A binder for this site on a NIPSNAP domain-containing protein from Protostomia has to deal with mixed chemistry. Tryptophans, valines and a proline lie among charged side chains, across both helices and strands. Covering the greasy groups is generally favorable, but burying a charge without a partner is costly.

The target sequence is: MALSSKETVYEIQFHAVKPEYMEEYINQFSTFQQLMKEKDTGAELVGSFTVEIGDQDEAVHLWSYSGGYPVLNKANTIYRTDADFLEFRKKRNMMLRSRRNQILLAFSFWPPIQPREPSHIYELRTYTLKPGTMYEWGNCWAKGIKYRQYNNEPVAGFFSQIGDLSRCEHIWAYKDLQTRKETREAAWNRPGWDECVSYTVPLIRHMKSRILIPTPFSPLQ

The starting design, a 65-residue minibinder with three helices, is: MDFSKFSDEELEDEAEYVIDRIMNDDSDDSEEDEDEFSRDLRKFIEHLKDNGHRKLKRELLNQFF

Folding the sequences together gives this model.
Amino acid sequence: MALSSKETVYEIQFHAVKPEYMEEYINQFSTFQQLMKEKDTGAELVGSFTVEIGDQDEAVHLWSYSGGYPVLNKANTIYRTDADFLEFRKKRNMMLRSRRNQILLAFSFWPPIQPREPSHIYELRTYTLKPGTMYEWGNCWAKGIKYRQYNNEPVAGFFSQIGDLSRCEHIWAYKDLQTRKETREAAWNRPGWDECVSYTVPLIRHMKSRILIPTPFSPLQ
Amino acid sequence: MDFSKFSDEELEDEAEYVIDRIMNDDSDDSEEDEDEFSRDLRKFIEHLKDNGHRKLKRELLNQFF
């Protein structure tokens, strides 16, 4: 089974923001994401968030590059050479403690990412897997993801191509934390969920969870 | 590891260790140590399944998904 059937590549960005600059940072990033569109970079913002629970003082941005690496290369060239982006980077760098990113592919079995109307909270679950087990992970989740679908909770599922390797990023949407609890518990009443979890948990080397709140300009609300 | 010799309290402690190891451990473990952990965890889950520890197994596994 092919883990990904699309040429689109994704980028997830983690920006550790100095707390005193968070409000200004969000305002500046709002302008920046418009410039990415106005400059015809080919990059599209899929979602933009701040971390409410977990690694606080962090922003998480998800981008898509339809057309794959040629589009990513075009966007990077414009980003590195354009005077407006040079100016943005000077301002942004003063507001951050650090930056991380990864280039990802989407799992073929995950539902397509669609814009959402308010109001959702999101959960980003980051898994570092035992090397060489990404196909096992994907094959099990392809069978198991249906047990976690009640009200479009699965938003996106990705695996790394560049950056932290053997890494998966799963994004879920919920109305609130109580709904998250109830939905996750309800899966245990579906035959097959226990087997999926029992098989996949031993593949995990490390994991992290973040509760995300969308920024005002995020397409995922 | 032979989980058939663990008391209920020791099984609960092992579940807490597994959760802590995967979610909170920031150590520089070797590939050999990580592989052994993964094998022991698979044995642990099978032991819980085979010996009627359904509540503990569910509590453990629900942490990860």
């Amino acid at each position: 089974m092919a883990l990904s059937s699309k040429e689109t590549v994704y980028e997830i960005q983690f920006h550790a923001v100095k707390p005193e600059y968070m409000e200004e940072y969000i305002n500046q990033f709002s302008t920046f994401q418009q410039l990415m569109k106005e400059k015809d970079t080919g990059a599209e913002l899929v979602g933009s968030f701040t971390v409410e629970i977990g690694d606080q003082d962090e922003a998480v941005h998800l981008w898509s590059y339809s057309g794959g690496y040629p589009v990513l290369n075009k966007a990077n060239t414009i980003y590195r050479t354009d005077a407006d982006f040079l100016e943005f980077r000077k301002k942004r760098n003063m507001m951050l403690r650090s930056r991380r990113n990864q280039i990802l592919l989407a799992f073929s079995f995950w539902p397509p990412i669609q814009p959402r109307e308010p109001s959702h909270i999101y959960e980003l679950r980051t898994y570092t897997l035992k090397p060489g087990t990404m196909y096992e992970w994907g094959n099990c989740w392809a069978k198991g993801i249906k047990y976690r679908q009640y009200n479009n909770e699965p938003v996106a599922g990705f695996f790394s191509q560049i950056g932290d390797l053997s890494r998966c990023e799963h994004i879920w949407a919920y109305k609130d934390l109580q709904t998250r609890k109830e939905t996750r518990e309800a899966a245990w009443n579906r035959p097959g969920w226990d087997e999926c979890v029992s098989y996949t948990v031993p593949l995990i080397r490390h994991m992290k969870s973040r509760i995300l709140i969308p920024t005002p300009f995020s397409p995922l609300q | 590891m032979d989980f058939s010799k663990f008391s209920d309290e020791e099984l609960e402690d092992e579940a807490e260790y597994v959760i802590d190891r995967i979610m909170n451990d920031d150590s520089d473990d070797s590939e050999e140590d990580e592989d052994e952990f993964s094998r022991d965890l698979r044995k642990f889950i099978e032991h819980l399944k085979d010996n009627g520890h359904r509540k503990l197994k569910r509590e453990l596994l629900n942490q990860f998904f």

Every structure and outcome here is computed, and no affinity has been measured. Each design is compared with the reference, the best design so far. Residues numbered up to 65 are the binder's, and higher numbers are the target's.

## Design 1: positions 22 and 41

The edits are isoleucine 22 to serine and leucine 41 to alanine. Ile22, in the first helix, lies against Ile204, His206 and Met207 and shares a backbone hydrogen bond with Met207. Leu41, in the second, touches Pro202.

The pair likely makes a much looser binder than the reference. No reliable complex emerges, perhaps because both smaller side chains give up nonpolar surface.

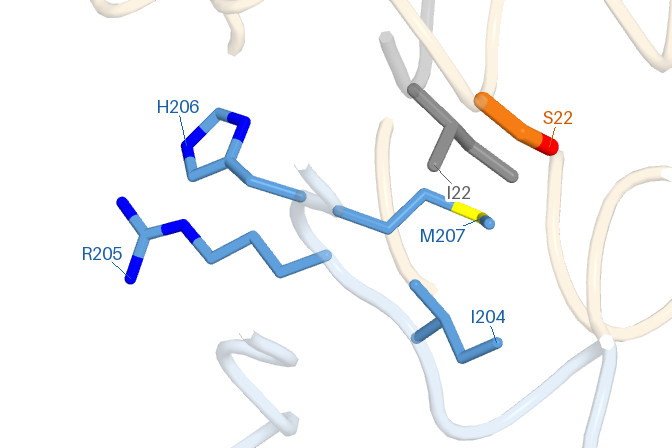
Isoleucine 22 to serine near Ile204, His206 and Met207, with the old side chain gray, the new one orange and target residues blue. Dashes in these pictures mark polar contacts in a single prediction; the text counts only contacts that most of the models share.

## Design 2: positions 58 and 61

Arginine 58 goes to histidine and leucine 61 to valine, both in the third helix. Arg58 rests on Trp188 and hydrogen-bonds to the Glu185 backbone. Leu61 nestles among Trp188, Val197, Ser198 and Val201.

Introducing these edits sharply decreases predicted affinity. The binder's placement becomes uncertain, and the shorter side chains may fall short of their partners.

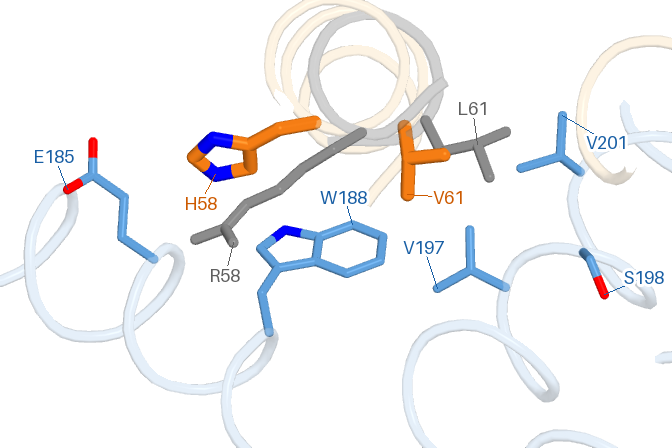
Arginine 58 to histidine and leucine 61 to valine, with Glu185, Trp188 and Val197.

## Design 3: positions 57 and 61

Lysine 57 to glutamate changes the salt-bridge partner of Asp194, while leucine 61 to methionine changes the residue between Trp188 and Val201.

Modelled binding is worse than the reference's, with no dependable pose. Glutamate could repel Asp194, and flexible methionine may fit less snugly than leucine.

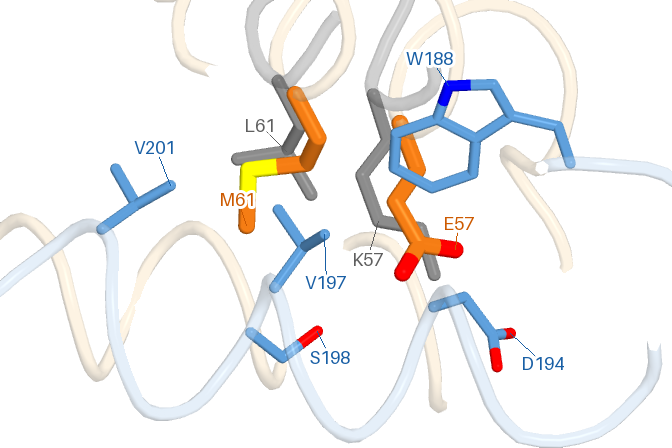
Lysine 57 to glutamate and leucine 61 to methionine, with Asp194, Trp188 and Val201.

## Design 4: positions 61 and 64

Leucine 61 to lysine comes with phenylalanine 64 to methionine. Leu61 occupies the patch by Trp188. Phe64 covers Val201, Ile204 and Met207, and its backbone hydrogen-bonds to Arg125 and Tyr127.

With these edits, predicted binding is far poorer. The complex is unresolved, but a charge in Leu61's largely nonpolar surroundings is a plausible liability.

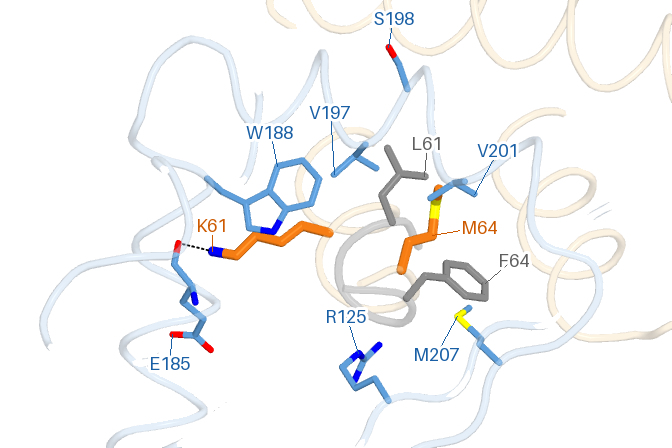
Leucine 61 to lysine and phenylalanine 64 to methionine, with Trp188, Val201 and Met207.

## Design 5: positions 23 and 58

Methionine 23 goes to arginine and arginine 58 to glycine. Met23 touches Met207, while Arg58 meets Glu185 and Trp188.

This likely makes a far looser binder, and no clear docking position survives. Arginine may be a poor neighbor for Met207, and glycine both removes a side chain and tends to weaken helices.

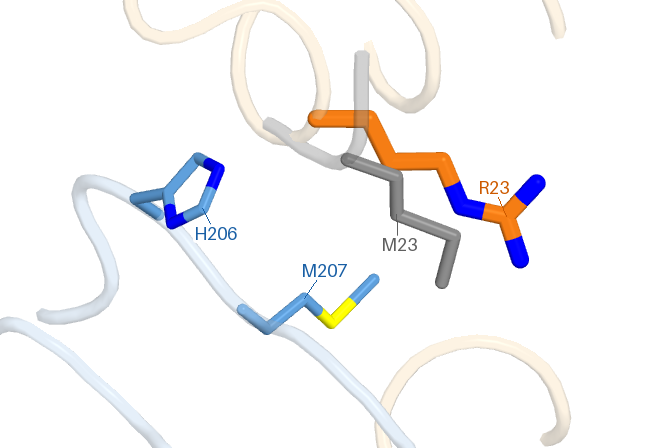
Methionine 23 to arginine, beside His206 and Met207.

## Design 6: positions 42 and 61

The edits are arginine 42 to histidine and leucine 61 to threonine. Arg42 lies on Pro202 and hydrogen-bonds to the Tyr199 backbone, and Leu61 sits against Trp188 and its neighbors.

Computed affinity drops steeply, leaving the pose in doubt. Histidine lacks arginine's reach, and threonine may be too short and polar to replace leucine.

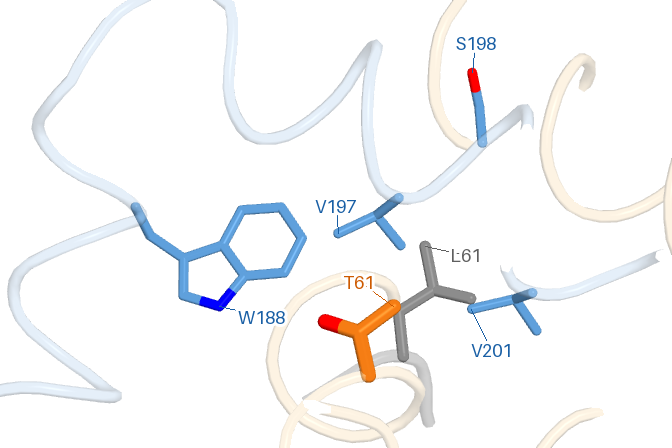
Leucine 61 to threonine, among Trp188, Val197, Ser198 and Val201.

## Design 7: positions 41 and 61

Leucine 41, on Pro202, goes to phenylalanine. Leucine 61, on Trp188, Val197, Ser198 and Val201, goes to alanine.

Predicted binding is much worse than the reference's, without a trustworthy arrangement. Alanine could leave a cavity, while the ring might crowd Pro202.

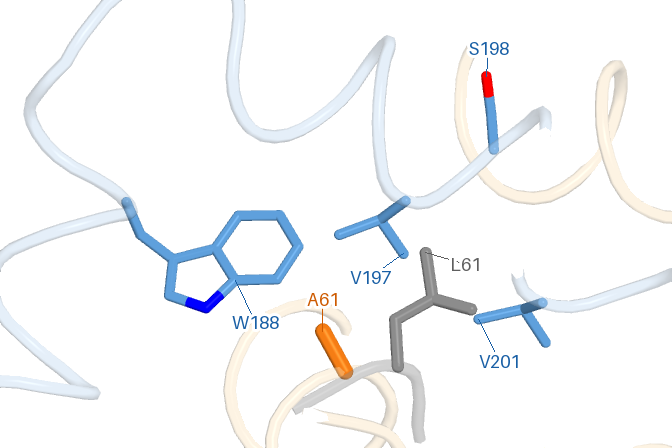
Leucine 61 to alanine, with Trp188, Val197, Ser198 and Val201.

## Design 8: positions 22 and 62

Isoleucine 22 to asparagine is paired with asparagine 62 to isoleucine. Ile22 contacts Ile204, His206 and Met207. Asn62 rests against Trp188 and hydrogen-bonds to it, while its backbone bonds to Arg184.

If both edits are made, binding is expected to be far poorer. No convincing complex forms. The swap may mismatch both spots, putting an amide on nonpolar surface and removing one that has a partner.

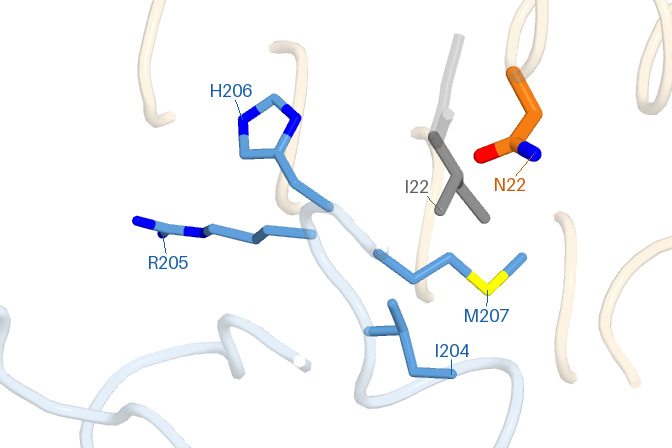
Isoleucine 22 to asparagine, near Ile204, His206 and Met207.

## Design 9: positions 61 and 65

Leucine 61, beside Trp188 and Val201, goes to phenylalanine, and phenylalanine 65 goes to tyrosine. Phe65, the binder's terminal residue, fills a pocket whose lining includes Tyr127, Trp137, Trp141, Trp193 and Val197.

The result is likely a looser binder. Tyr65 keeps the pocket contacts and adds a hydrogen bond to Thr200. Phe61 loses Val201, which Leu41 now touches, and Arg42 and Arg58 lose their hydrogen bonds. The extra bulk may shift the helices.

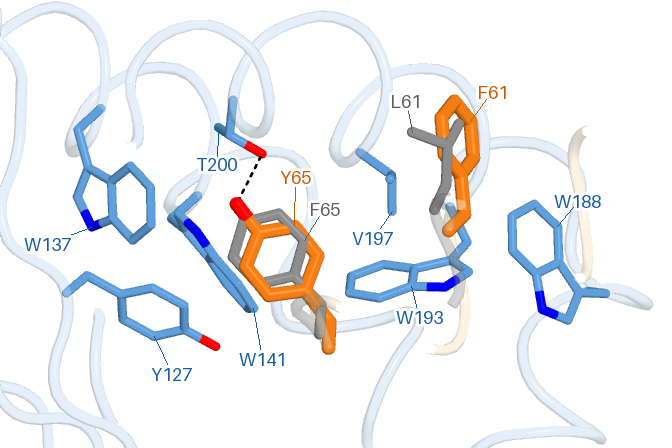
Leucine 61 to phenylalanine and phenylalanine 65 to tyrosine, with Trp141, Trp188 and Thr200.

## Design 10: positions 38 and 65

The edits are serine 38 to glutamate and phenylalanine 65 to valine. Ser38, in the second helix, hydrogen-bonds to the Pro202 backbone, and Phe65 occupies the aromatic pocket.

Introducing them increases predicted affinity, and this design becomes the reference. Glu38 forms a salt bridge with Lys130. Val65 touches less of the pocket but keeps Trp141, Trp193 and Val197. Elsewhere, Ile22 stops packing against Ile204 and Met207, and Arg42 loses its hydrogen bond. The new charge pair may outweigh these losses, or valine may simply fit more easily.

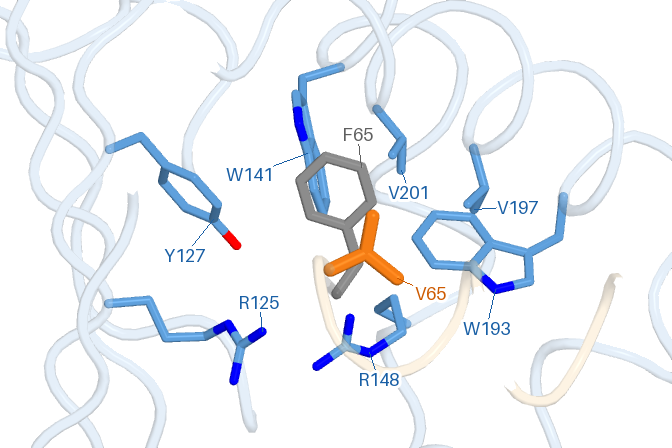
Phenylalanine 65 to valine, with Trp141, Trp193 and Val197.

## Design 11: positions 23 and 34

Methionine 23, against Met207, goes to glutamate. Glutamate 34, alongside Arg205, goes to lysine.

Modelled binding is far worse than the new reference's. Lys34 still touches Arg205, but Glu23 finds no lasting partner, and Ile22 loses both His206 and its backbone bond to Met207. A charge at 23 may loosen the first helix's hold on this strand.

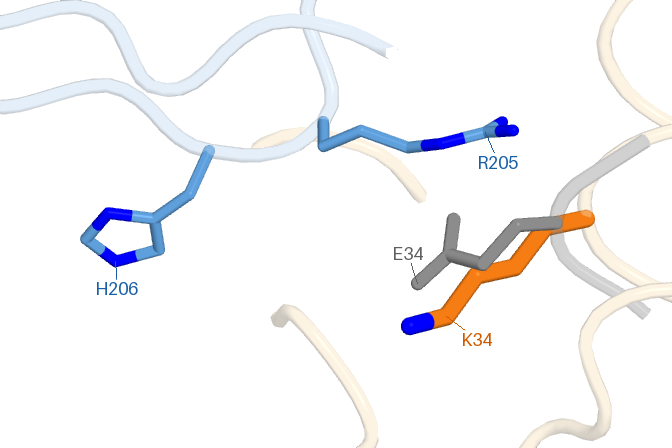
Glutamate 34 to lysine, beside Arg205 and His206.

## Design 12: positions 34 and 64

Glutamate 34 to lysine, next to Arg205, now accompanies phenylalanine 64 to glycine. In this reference, Phe64 covers Val201 and Met207.

With these edits, predicted binding is much poorer. Lys34 stays against Arg205, and Gly64 keeps only a backbone bond to Tyr127. Ile22 regains Ile204 and Met207, but that apparently cannot make up for a bare Val201 and a floppier helix end.

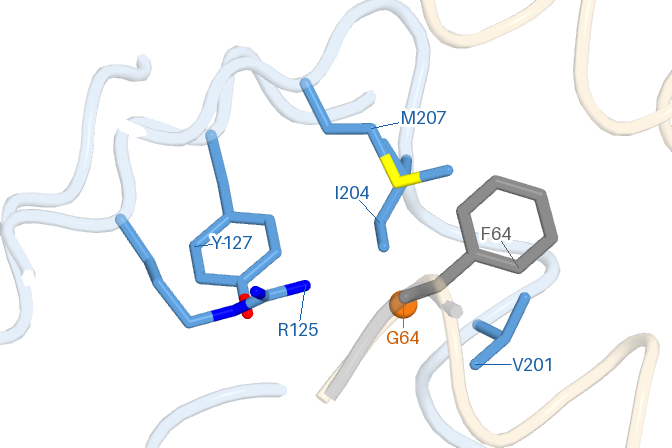
Phenylalanine 64 to glycine, with Tyr127, Val201 and Met207.

## Design 13: positions 45 and 58

Isoleucine 45, on Pro202, goes to leucine. Arginine 58, which meets Trp188 and the Glu185 backbone, goes to asparagine.

Together they likely make a much looser binder. Leu45 keeps Pro202 and Asn58 keeps Trp188, but the Glu185 bond disappears. Arg54 gains a salt bridge to Asp194, while Glu31 loses its bridge to Arg205. These scattered changes suggest a subtly reseated binder, without explaining so large a drop.

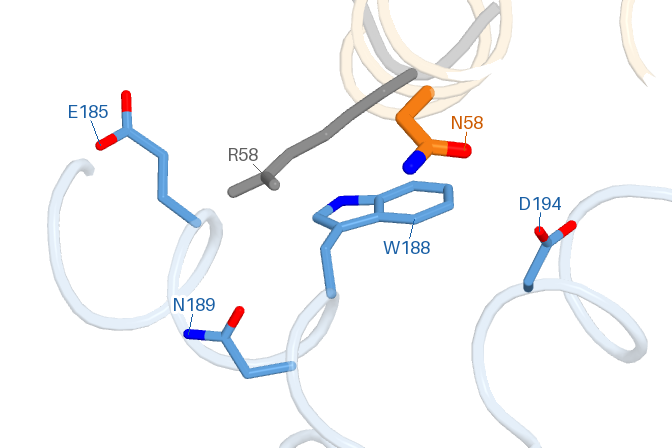
Arginine 58 to asparagine, with Glu185, Trp188 and Asp194.

## Design 14: positions 21 and 22

Arginine 21 goes to glutamate and isoleucine 22 to tyrosine. Arg21 only grazes Arg205, while Ile22 touches His206 and pairs its backbone with Met207.

Introducing both decreases computed affinity. Glu21 makes no persistent contact. Tyr22 lies against Ile204 and Met207 and hydrogen-bonds to the Val201 and Ile204 backbones. However, the backbone pairing, Met23's hold on Met207 and the Glu31 salt bridge all vanish, so the ring may displace its neighbors.

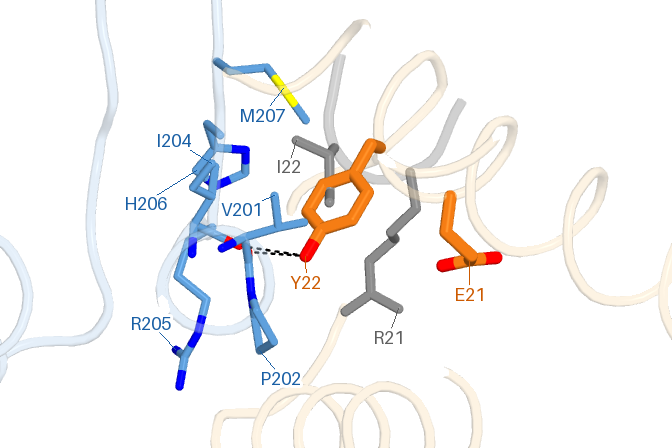
Arginine 21 to glutamate and isoleucine 22 to tyrosine, with Ile204, Arg205 and Met207.

## Design 15: positions 42 and 61

Arginine 42, on Pro202, goes to valine, and leucine 61, in the Trp188 patch, goes to isoleucine.

Predicted binding is far worse than the reference's, and the pose is undetermined. Both replacements branch close to the backbone, which helices tend to disfavor. Isoleucine matches leucine's size, so shape may matter here.

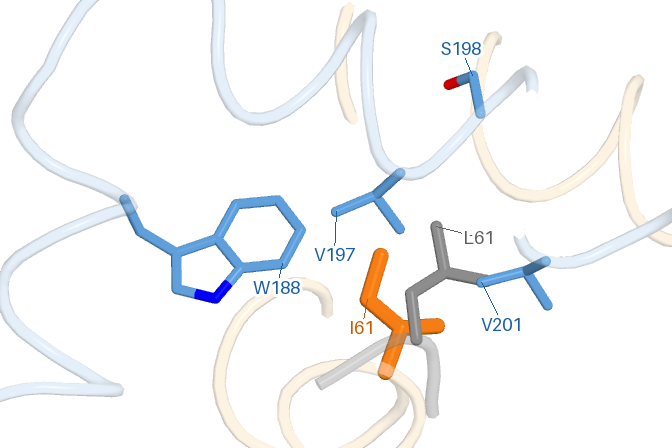
Leucine 61 to isoleucine, among Trp188, Val197, Ser198 and Val201.

## Design 16: positions 25 and 34

Aspartate 25 to proline is combined with glutamate 34 to lysine. Asp25, in the loop after the first helix, just brushes His206, and Glu34 lies along Arg205.

If these edits are made, binding is expected to be better, and both carry forward into the reference. Pro25 settles against His206, and the Met23 backbone bonds to that histidine, although Ile22's bond to Met207 lapses. Proline may stiffen the loop in a useful shape. Lys34 still touches Arg205, and its presence here suggests that its partner edits drove the losses in designs 11 and 12.

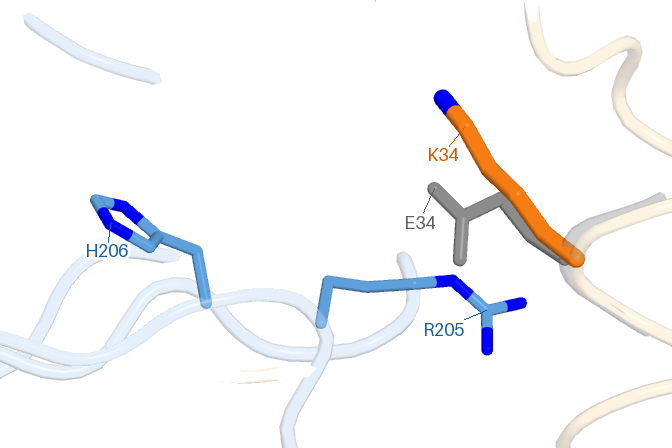
Glutamate 34 to lysine, with Arg205 and His206.

## Design 17: positions 24 and 64

Asparagine 24 goes to glutamate and phenylalanine 64 to leucine. Asn24, in the loop, has no regular target contact. Phe64 covers Val201 and Met207, with a backbone bond to Tyr127.

The pair likely makes a tighter binder and becomes the reference. Glu24 also stays clear of the target. Leu64 keeps Val201, and its backbone bonds to Arg125, while Val65's bonds to Tyr127. Ile22 recovers its packing and backbone bond with Met207, perhaps because leucine leaves it more room.

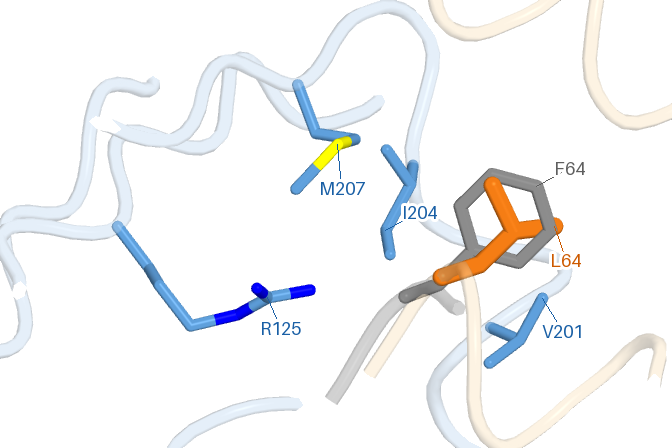
Phenylalanine 64 to leucine, with Arg125, Val201 and Met207.

## The best design

Design 17 is the best overall, with a confidently modelled interface and far better predicted binding than the start. It carries Glu24, Pro25, Lys34, Glu38, Leu64 and Val65.

Its sequence is: MDFSKFSDEELEDEAEYVIDRIMEPDSDDSEEDKDEFERDLRKFIEHLKDNGHRKLKRELLNQLV

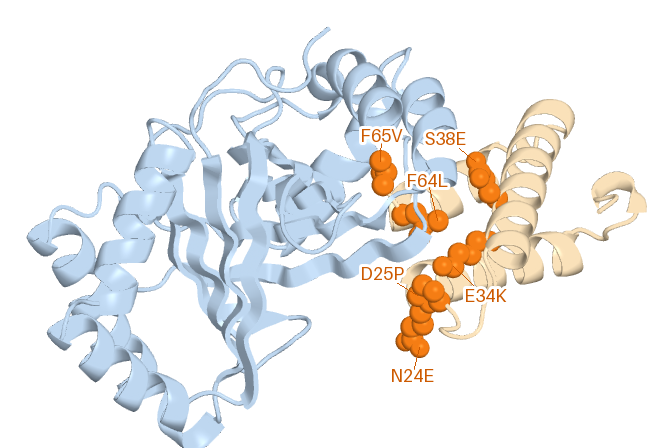
The final complex, with the target pale blue, the binder pale orange and side chains that differ from the start as orange spheres.

## What this target wants

All edits came in pairs, so preferences at single positions are inferences. In the third helix, the predictions favor leucine at 61 against Trp188, Val197 and Val201. Every design replacing it fares worse, whether the substitute is smaller, larger, polar or merely reshaped. They also favor keeping Lys57 opposite Asp194, with Arg58 and Asn62 on Trp188. Modest nonpolar side chains suffice at 64 and 65, where the backbone bonds to Arg125, Tyr127 and Arg184.

Along the target's strand, the predictions favor Ile22, Met23 and Pro25 against His206 and Met207. The second helix covers Pro202 with Leu41, Arg42 and Ile45, and offers acidic side chains at 31 and 35 to Arg205 and at 38 to Lys130. Lysine at 34 appears tolerated despite sharing Arg205's charge.

The predictions argue against small polar residues or tyrosine at 22, charge at 23 or 61, shorter side chains at 42 and 58, and glycine at 64.